Researcher: The target is a glycosyltransferase family 2 protein from the TACK group: MIVVKDRGWRNASRTRNIGAAVAKGEVLCFIDDDAEFDFNELQTIIHEVTKEVDRVFYWADASHILIIKRDTFFNIGGYDERYPPRGAEAVEIRERLKKTGLELKMLNIHLKHLRDTWDKKHRLITNKCLTWTYIEYGTYPLRRVIFRKNPIEFARRIIWLIEWMLIKRLRKRSILI

The starting minibinder is: QSREVSIVVVLNEKKPLPSLPEHVRRLIERALEEAEEADDDADAIVLSIRIDENGNARVESVTLLDFRRRRR

The predicted pose of the binder on its target:
Amino acid sequence: MIVVKDRGWRNASRTRNIGAAVAKGEVLCFIDDDAEFDFNELQTIIHEVTKEVDRVFYWADASHILIIKRDTFFNIGGYDERYPPRGAEAVEIRERLKKTGLELKMLNIHLKHLRDTWDKKHRLITNKCLTWTYIEYGTYPLRRVIFRKNPIEFARRIIWLIEWMLIKRLRKRSILI
Amino acid sequence: QSREVSIVVVLNEKKPLPSLPEHVRRLIERALEEAEEADDDADAIVLSIRIDENGNARVESVTLLDFRRRRR
């Protein structure tokens, strides 16, 4: 088990990528501290699913869990650290993995997301990052993502698009990977 | 036949870790307290913990990281 405590940068993608870089297992299982589950159930599931990780990656919806072959994770470049704190980084890596031809399977685990306090700033950041992910992977028509009847909302989406185009050209996905 | 699995746990500001066995949670808490006493300026604390087939846990390493700035 690799435990990584973020002491100030507030970047879940970076924290996960650090854990992955230290990890030595052939299979990685990412879990967050905001999840409630039975640890024995998780260990049983991990033992069962490791047989298929050459062709499959595993996902949980209620709280973020990703089970993936270590080599696959590094080959795709890990989590995107360019995503701000509490962004849609989990959705982005899922969509990116689907593009590699791996099969997505949902974990059959009893999982509860512990309540978070979300403010308006976090919701706005999440919407920005979801917009970036939708544009990047073609999961939503660009017209519906960018074109808004409200002029302020429309201008914001254009700024987000320009920002993402610059970030993609100027920054790597990960410092470590 | 069996594949080694690394469980990567991300600790942001959430407390406690209710999903882990009590002895593992206390081991993590003690190791984090010791690391913070040793260096209160690190950007991250990384624990490597071995859990055997019987559920016994030990800390294999403690690493303190500073990624805020390039120093060159």

Where do they meet?

Modeller: The binder's first strand pairs with target strands around Val4 and Cys29, and its second runs alongside target Met1 to Arg7. These structures and binding effects are plausible, but all are computed rather than measured.

Researcher: Take L17Q, D40G, D43R and L65R. Binder Leu17 grazes target Asp33, Asp40 and Asp43 bond through their backbones to target Arg7, and Leu65 touches target Ile18. Is this variant weaker, as my colleague thinks?

Modeller: Yes, it is predicted to be weaker. Gln17 adds hydrogen bonds and the Arg7 bonds survive, but Arg65 leaves Ile18. That loss, or added positive charge near Arg7, may be responsible.

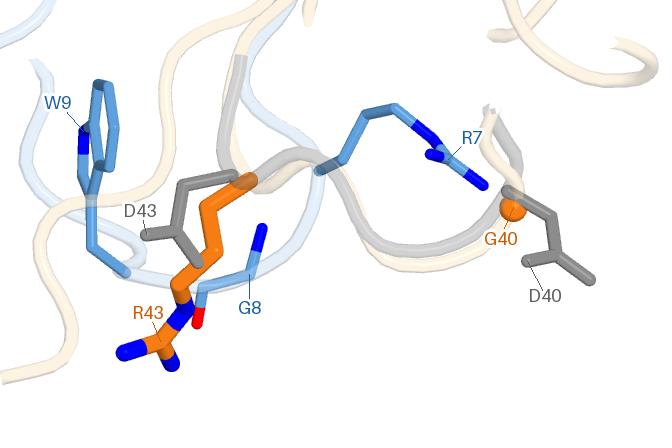
D43R and D40G beside target Arg7 and Trp9, with old side chains gray, new ones orange and target residues blue. Each close-up shows one of several predicted models, with close polar atoms joined by dashes; the text goes by what most predictions agree on, which may be fewer bonds.

Researcher: Do R3Y, V9A, S19K and I45Q help? Binder Arg3 forms salt bridges with target Glu26 and Asp54. Val9, Ser19 and Ile45 touch target Met1, Phe37 and Arg7, respectively.

Modeller: No, predicted binding falls. Both salt bridges go, Ala9 misses Met1 and Lys19 loses serine's hydrogen bonds, while Gln45 keeps its contacts. Any of those losses could contribute.

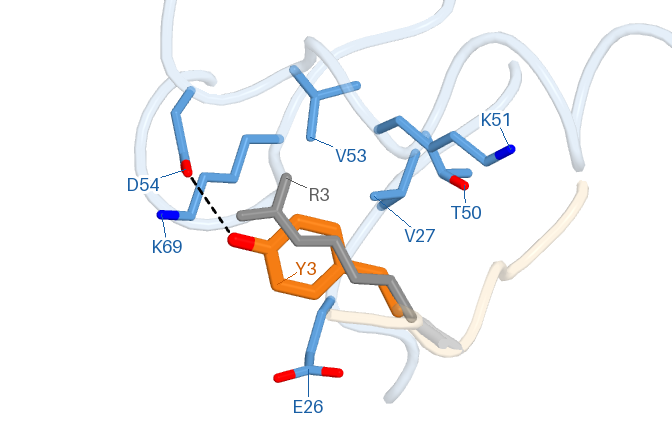
R3Y near target Glu26, Val27 and Asp54.

Researcher: Binder Leu47 rests on target Val3. Would binding be better or worse after L47W?

Modeller: Worse, in the prediction. Tryptophan keeps Val3 and also reaches target Lys5, so the contacts don't explain it. Perhaps the ring is too bulky.

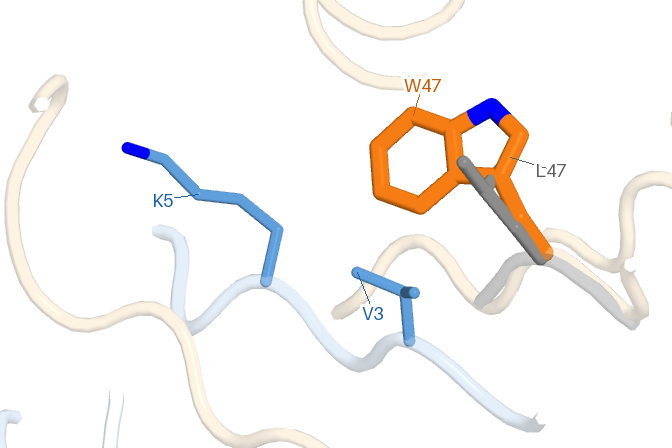
L47W beside target Val3 and Lys5.

Researcher: Explain what V5A, I7L, L32A and E36Q do. Binder Val5 and Ile7 touch target Ile46, Ile7 also meets target Phe39, and Leu32 and Glu36 contact target Lys5.

Modeller: They greatly impair predicted binding. All those contacts disappear, although Leu7 finds target Met1 and Cys29. Poorer hydrophobic packing and Glu36's lost salt bridge probably share the blame.

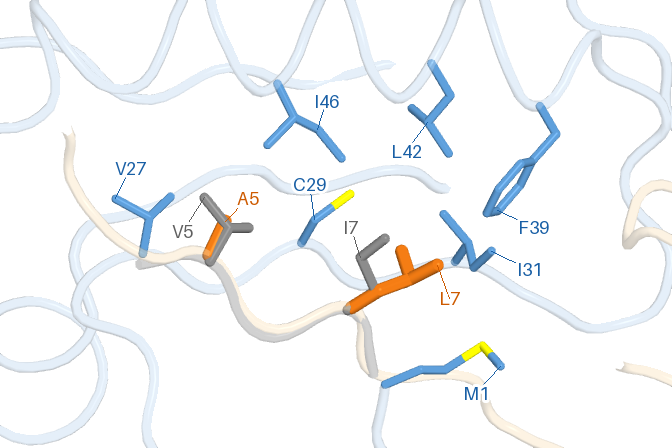
I7L and V5A near target Val27, Phe39 and Ile46.

Researcher: Binder Ile7 lies against target Ile31, Phe39 and Ile46, and Asp43 against target Trp9. Does the I7Y, D43A variant bind more tightly?

Modeller: Yes, it is predicted to, and becomes the current lead. Tyr7 contacts target Met1, Cys29, Phe39 and Leu42, while Ala43 preserves the old contacts. The ring may fill this hydrophobic pocket better, but neither substitution is isolated.

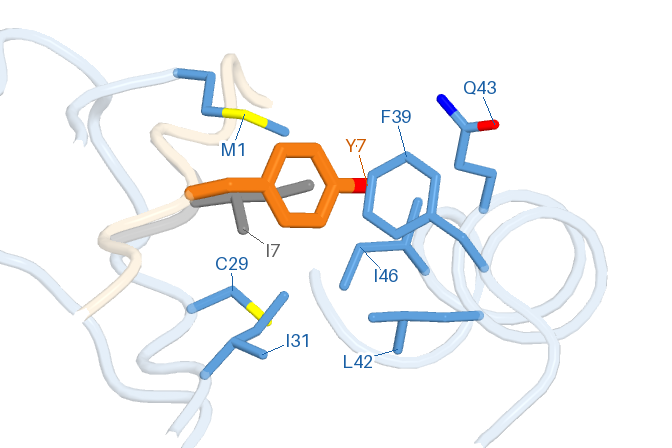
I7Y among target Met1, Cys29, Phe39 and Leu42.

Researcher: Is binding enhanced by V10K and R68N? Binder Val10 touches target Thr15 and Arg16, while Arg68 has no lasting partner.

Modeller: No, computed binding is essentially unaltered. Lys10 forms a salt bridge with target Asp33, possibly offset by repulsion from Arg16. Asn68 remains unengaged.

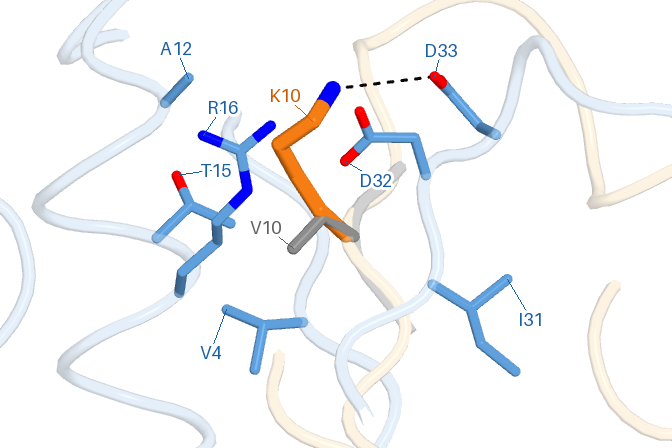
V10K near target Arg16, Asp32 and Asp33.

Researcher: Binder Val9 touches target Met1 and Val3, and Lys15 forms salt bridges with target Asp34 and Asp116. My colleague expects V9I with K15G to weaken binding. Does it?

Modeller: No, predicted binding is comparable. Ile9 keeps Met1 and the strand pairing. Gly15 gives up both salt bridges, suggesting they contribute little.

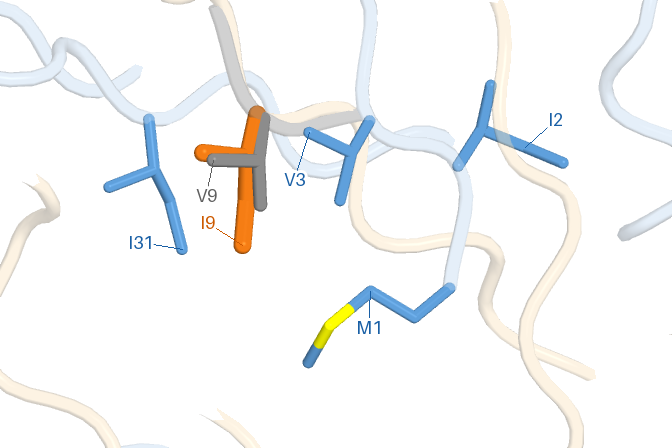
V9I beside target Met1, Val3 and Ile31.

Researcher: Does P16R improve binding? Binder Pro16 only brushes target Asp33 and Leu114.

Modeller: No, modelled binding stays about the same. Arginine settles against Leu114 but finds no salt bridge, so its charge probably adds little.

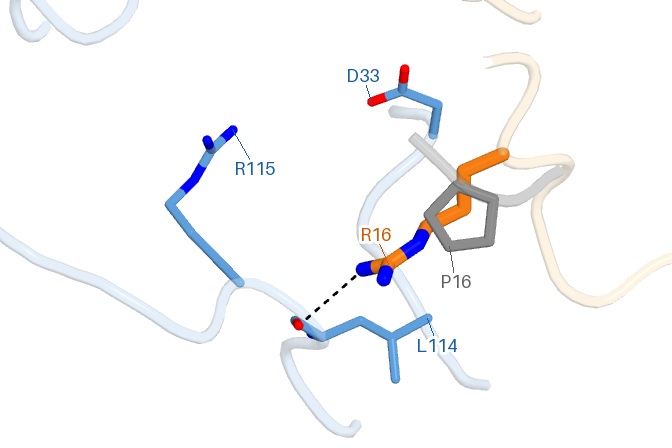
P16R near target Asp33 and Leu114.

Researcher: Better or worse after R3K? Binder Arg3 pairs with target Glu26 and Asp54.

Modeller: Neither, it is predicted to be similar. Lysine keeps only the Asp54 salt bridge, so the Glu26 bridge seems dispensable.

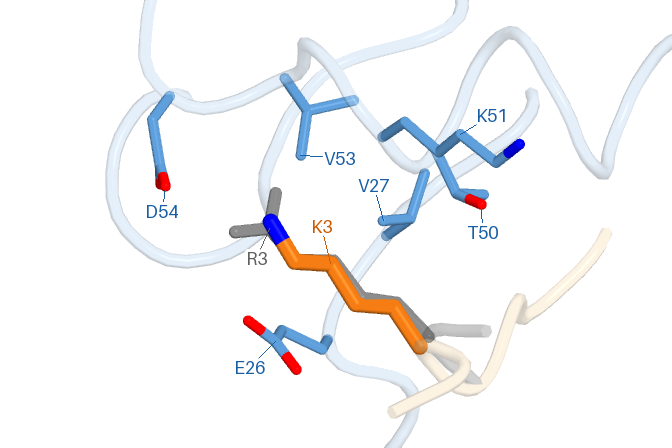
R3K near target Glu26, Thr50 and Asp54.

Researcher: Explain the effect of F67P. Binder Phe67 touches target Trp9 and Ile175.

Modeller: It leaves predicted binding unchanged. Proline loses both contacts, which suggests they are peripheral.

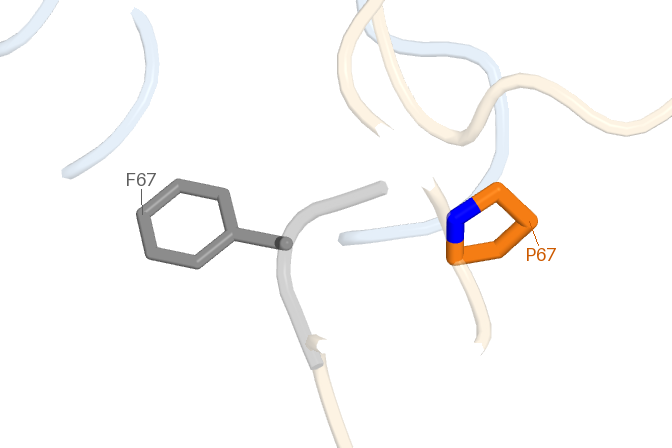
F67P, with the old binder laid onto the new pose and no target residue close enough to draw.

Researcher: Do E4K, V10K, N12G and P16R tighten binding? Binder Glu4 has backbone bonds to target Glu26 and Val27, and Asn12 to target Asp33. Val10 touches target Thr15, and Pro16 brushes target Leu114.

Modeller: Yes, predicted binding is tighter, and this becomes the current lead. Lys4 keeps the backbone bonds, and Gly12 adds one to target Lys5. Lys10 and Arg16 form salt bridges with target Asp33 and Asp116, respectively. Neither V10K nor P16R helped earlier, so perhaps glycine lets the loop position these charges, or Lys4 suits the acidic Glu26 nearby.

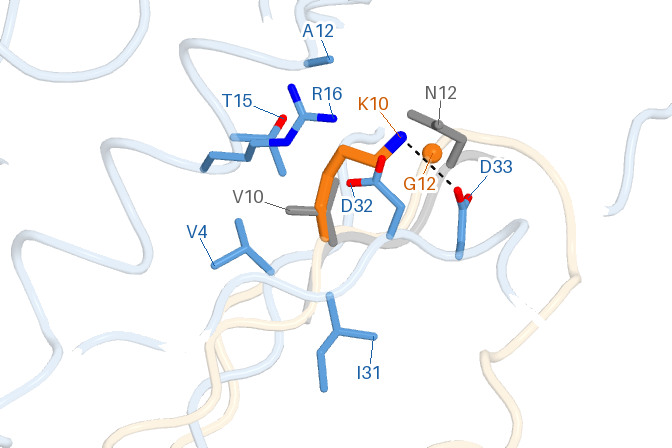
V10K and N12G near target Thr15, Asp32 and Asp33.

Researcher: Is binding enhanced by K15H, D40A, A43L and I49T? Binder Lys15 now has no steady partner. Asp40 and Ala43 bond through their backbones to target Arg7, and Ile49 to target Met1.

Modeller: No, the prediction shows it diminished. His15 and Ala40 only skim the target, Leu43 pairs with target Lys5 instead, and Thr49 loses Met1. The second strand appears to slip out of register.

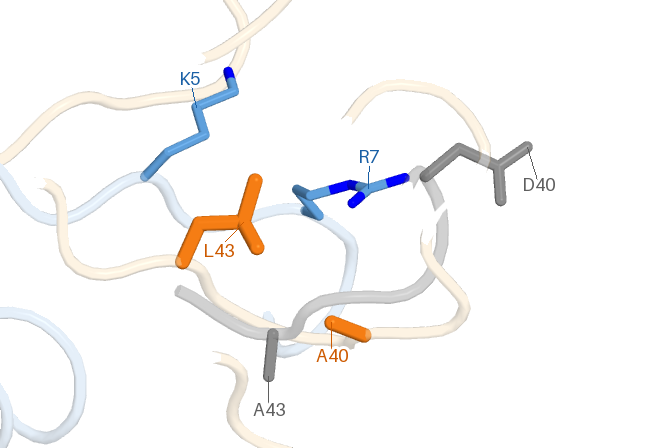
A43L and D40A near target Lys5 and Arg7, with the old binder laid onto the new pose.

Researcher: Binder Lys10 pairs with target Asp33, Lys14 and Arg16 with target Asp116, and Leu11 touches target Val3. Is my colleague right that K10H, L11E, K14R and R16Y weaken binding?

Modeller: Yes, predicted binding is far weaker. Those salt bridges vanish, and Glu11 loses Val3. Removing positive charge while adding negative charge probably clashes with this acidic patch.

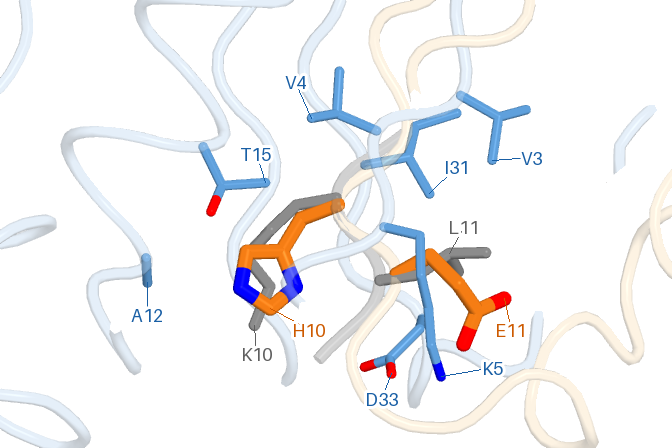
K10H and L11E near target Val3, Lys5 and Asp33.

Researcher: Does Y7R improve binding? Binder Tyr7 sits among target Met1, Cys29, Phe39 and Leu42.

Modeller: No, modelled binding is far worse. The binder adopts a different pose, in which its Arg7 has no stable contact. Burying a charge in that pocket is presumably too costly.

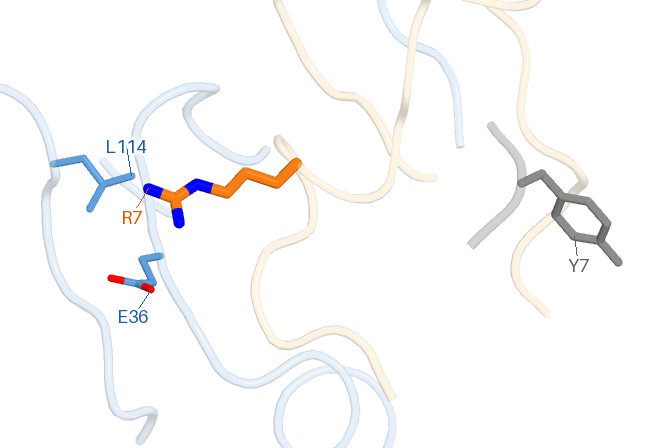
Y7R with target Glu36 and Leu114, the old binder laid onto the new pose.

Researcher: Better or worse after S6D? Binder Ser6 touches target Ala23 and hydrogen-bonds to the backbone of target Gly25.

Modeller: Better, by prediction, making this the current lead. Aspartate also bonds to the backbone of target Lys24, and binder Lys10 gains a salt bridge with target Asp32. The carboxylate may anchor that loop more firmly than a hydroxyl does.

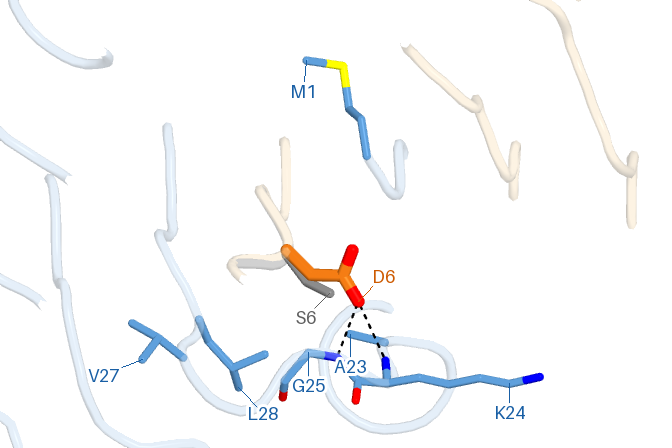
S6D beside target Ala23, Lys24 and Gly25.

Researcher: Explain what Y7A, L11V, L20Q and E36R do. Binder Tyr7 and Leu20 touch target Met1 and Phe39, Leu11 touches target Val3, and Glu36 pairs with target Arg7.

Modeller: They severely impair predicted binding. Those side-chain contacts are lost, although Ala7 and Val11 keep their backbone bonds. Strand pairing apparently cannot make up for the missing packing and salt bridge.

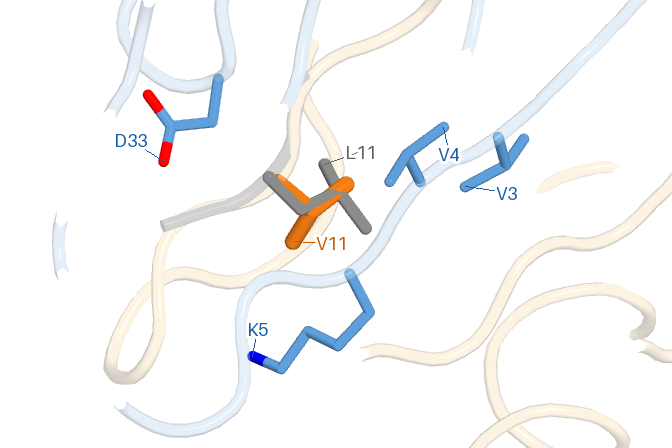
L11V near target Val3, Lys5 and Asp33.

Researcher: Which design is best overall?

Modeller: The one carrying E4K, S6D, I7Y, V10K, N12G, P16R and D43A, predicted to bind far better than the start: QSRKVDYVVKLGEKKRLPSLPEHVRRLIERALEEAEEADDDAAAIVLSIRIDENGNARVESVTLLDFRRRRR

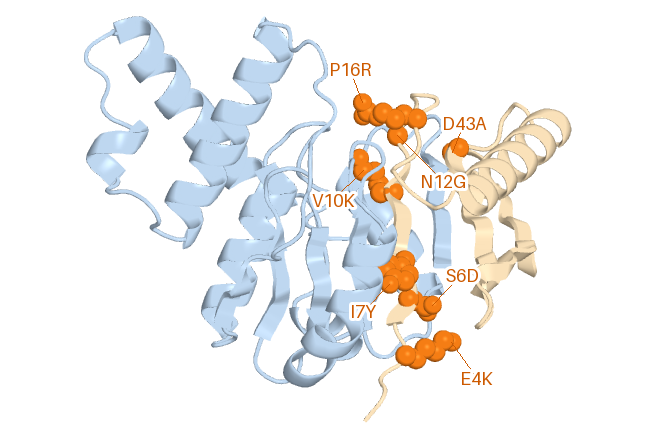
The final complex, with the target pale blue, the binder pale orange and changed side chains as orange spheres.

Researcher: What does this target want from a binder?

Modeller: The predictions favor two well-paired strands supported by hydrophobic side chains. On the binder, that means tyrosine at 7 in the pocket by target Phe39, and leucine rather than tryptophan at 47. Aspartate at 6 suits the target's Lys24 and Gly25 backbone. Lys10 and Arg16, facing target aspartates, are favored in combination with Lys4 and Gly12. Variants changing several positions at once also argue for keeping Val5, Leu11, Leu20 and Glu36. Positions 15 and 67 look tolerant, and 3 accepts arginine or lysine. Avoid charge at 7, stripping the hydrophobic contacts, and disturbing the second strand's pairing.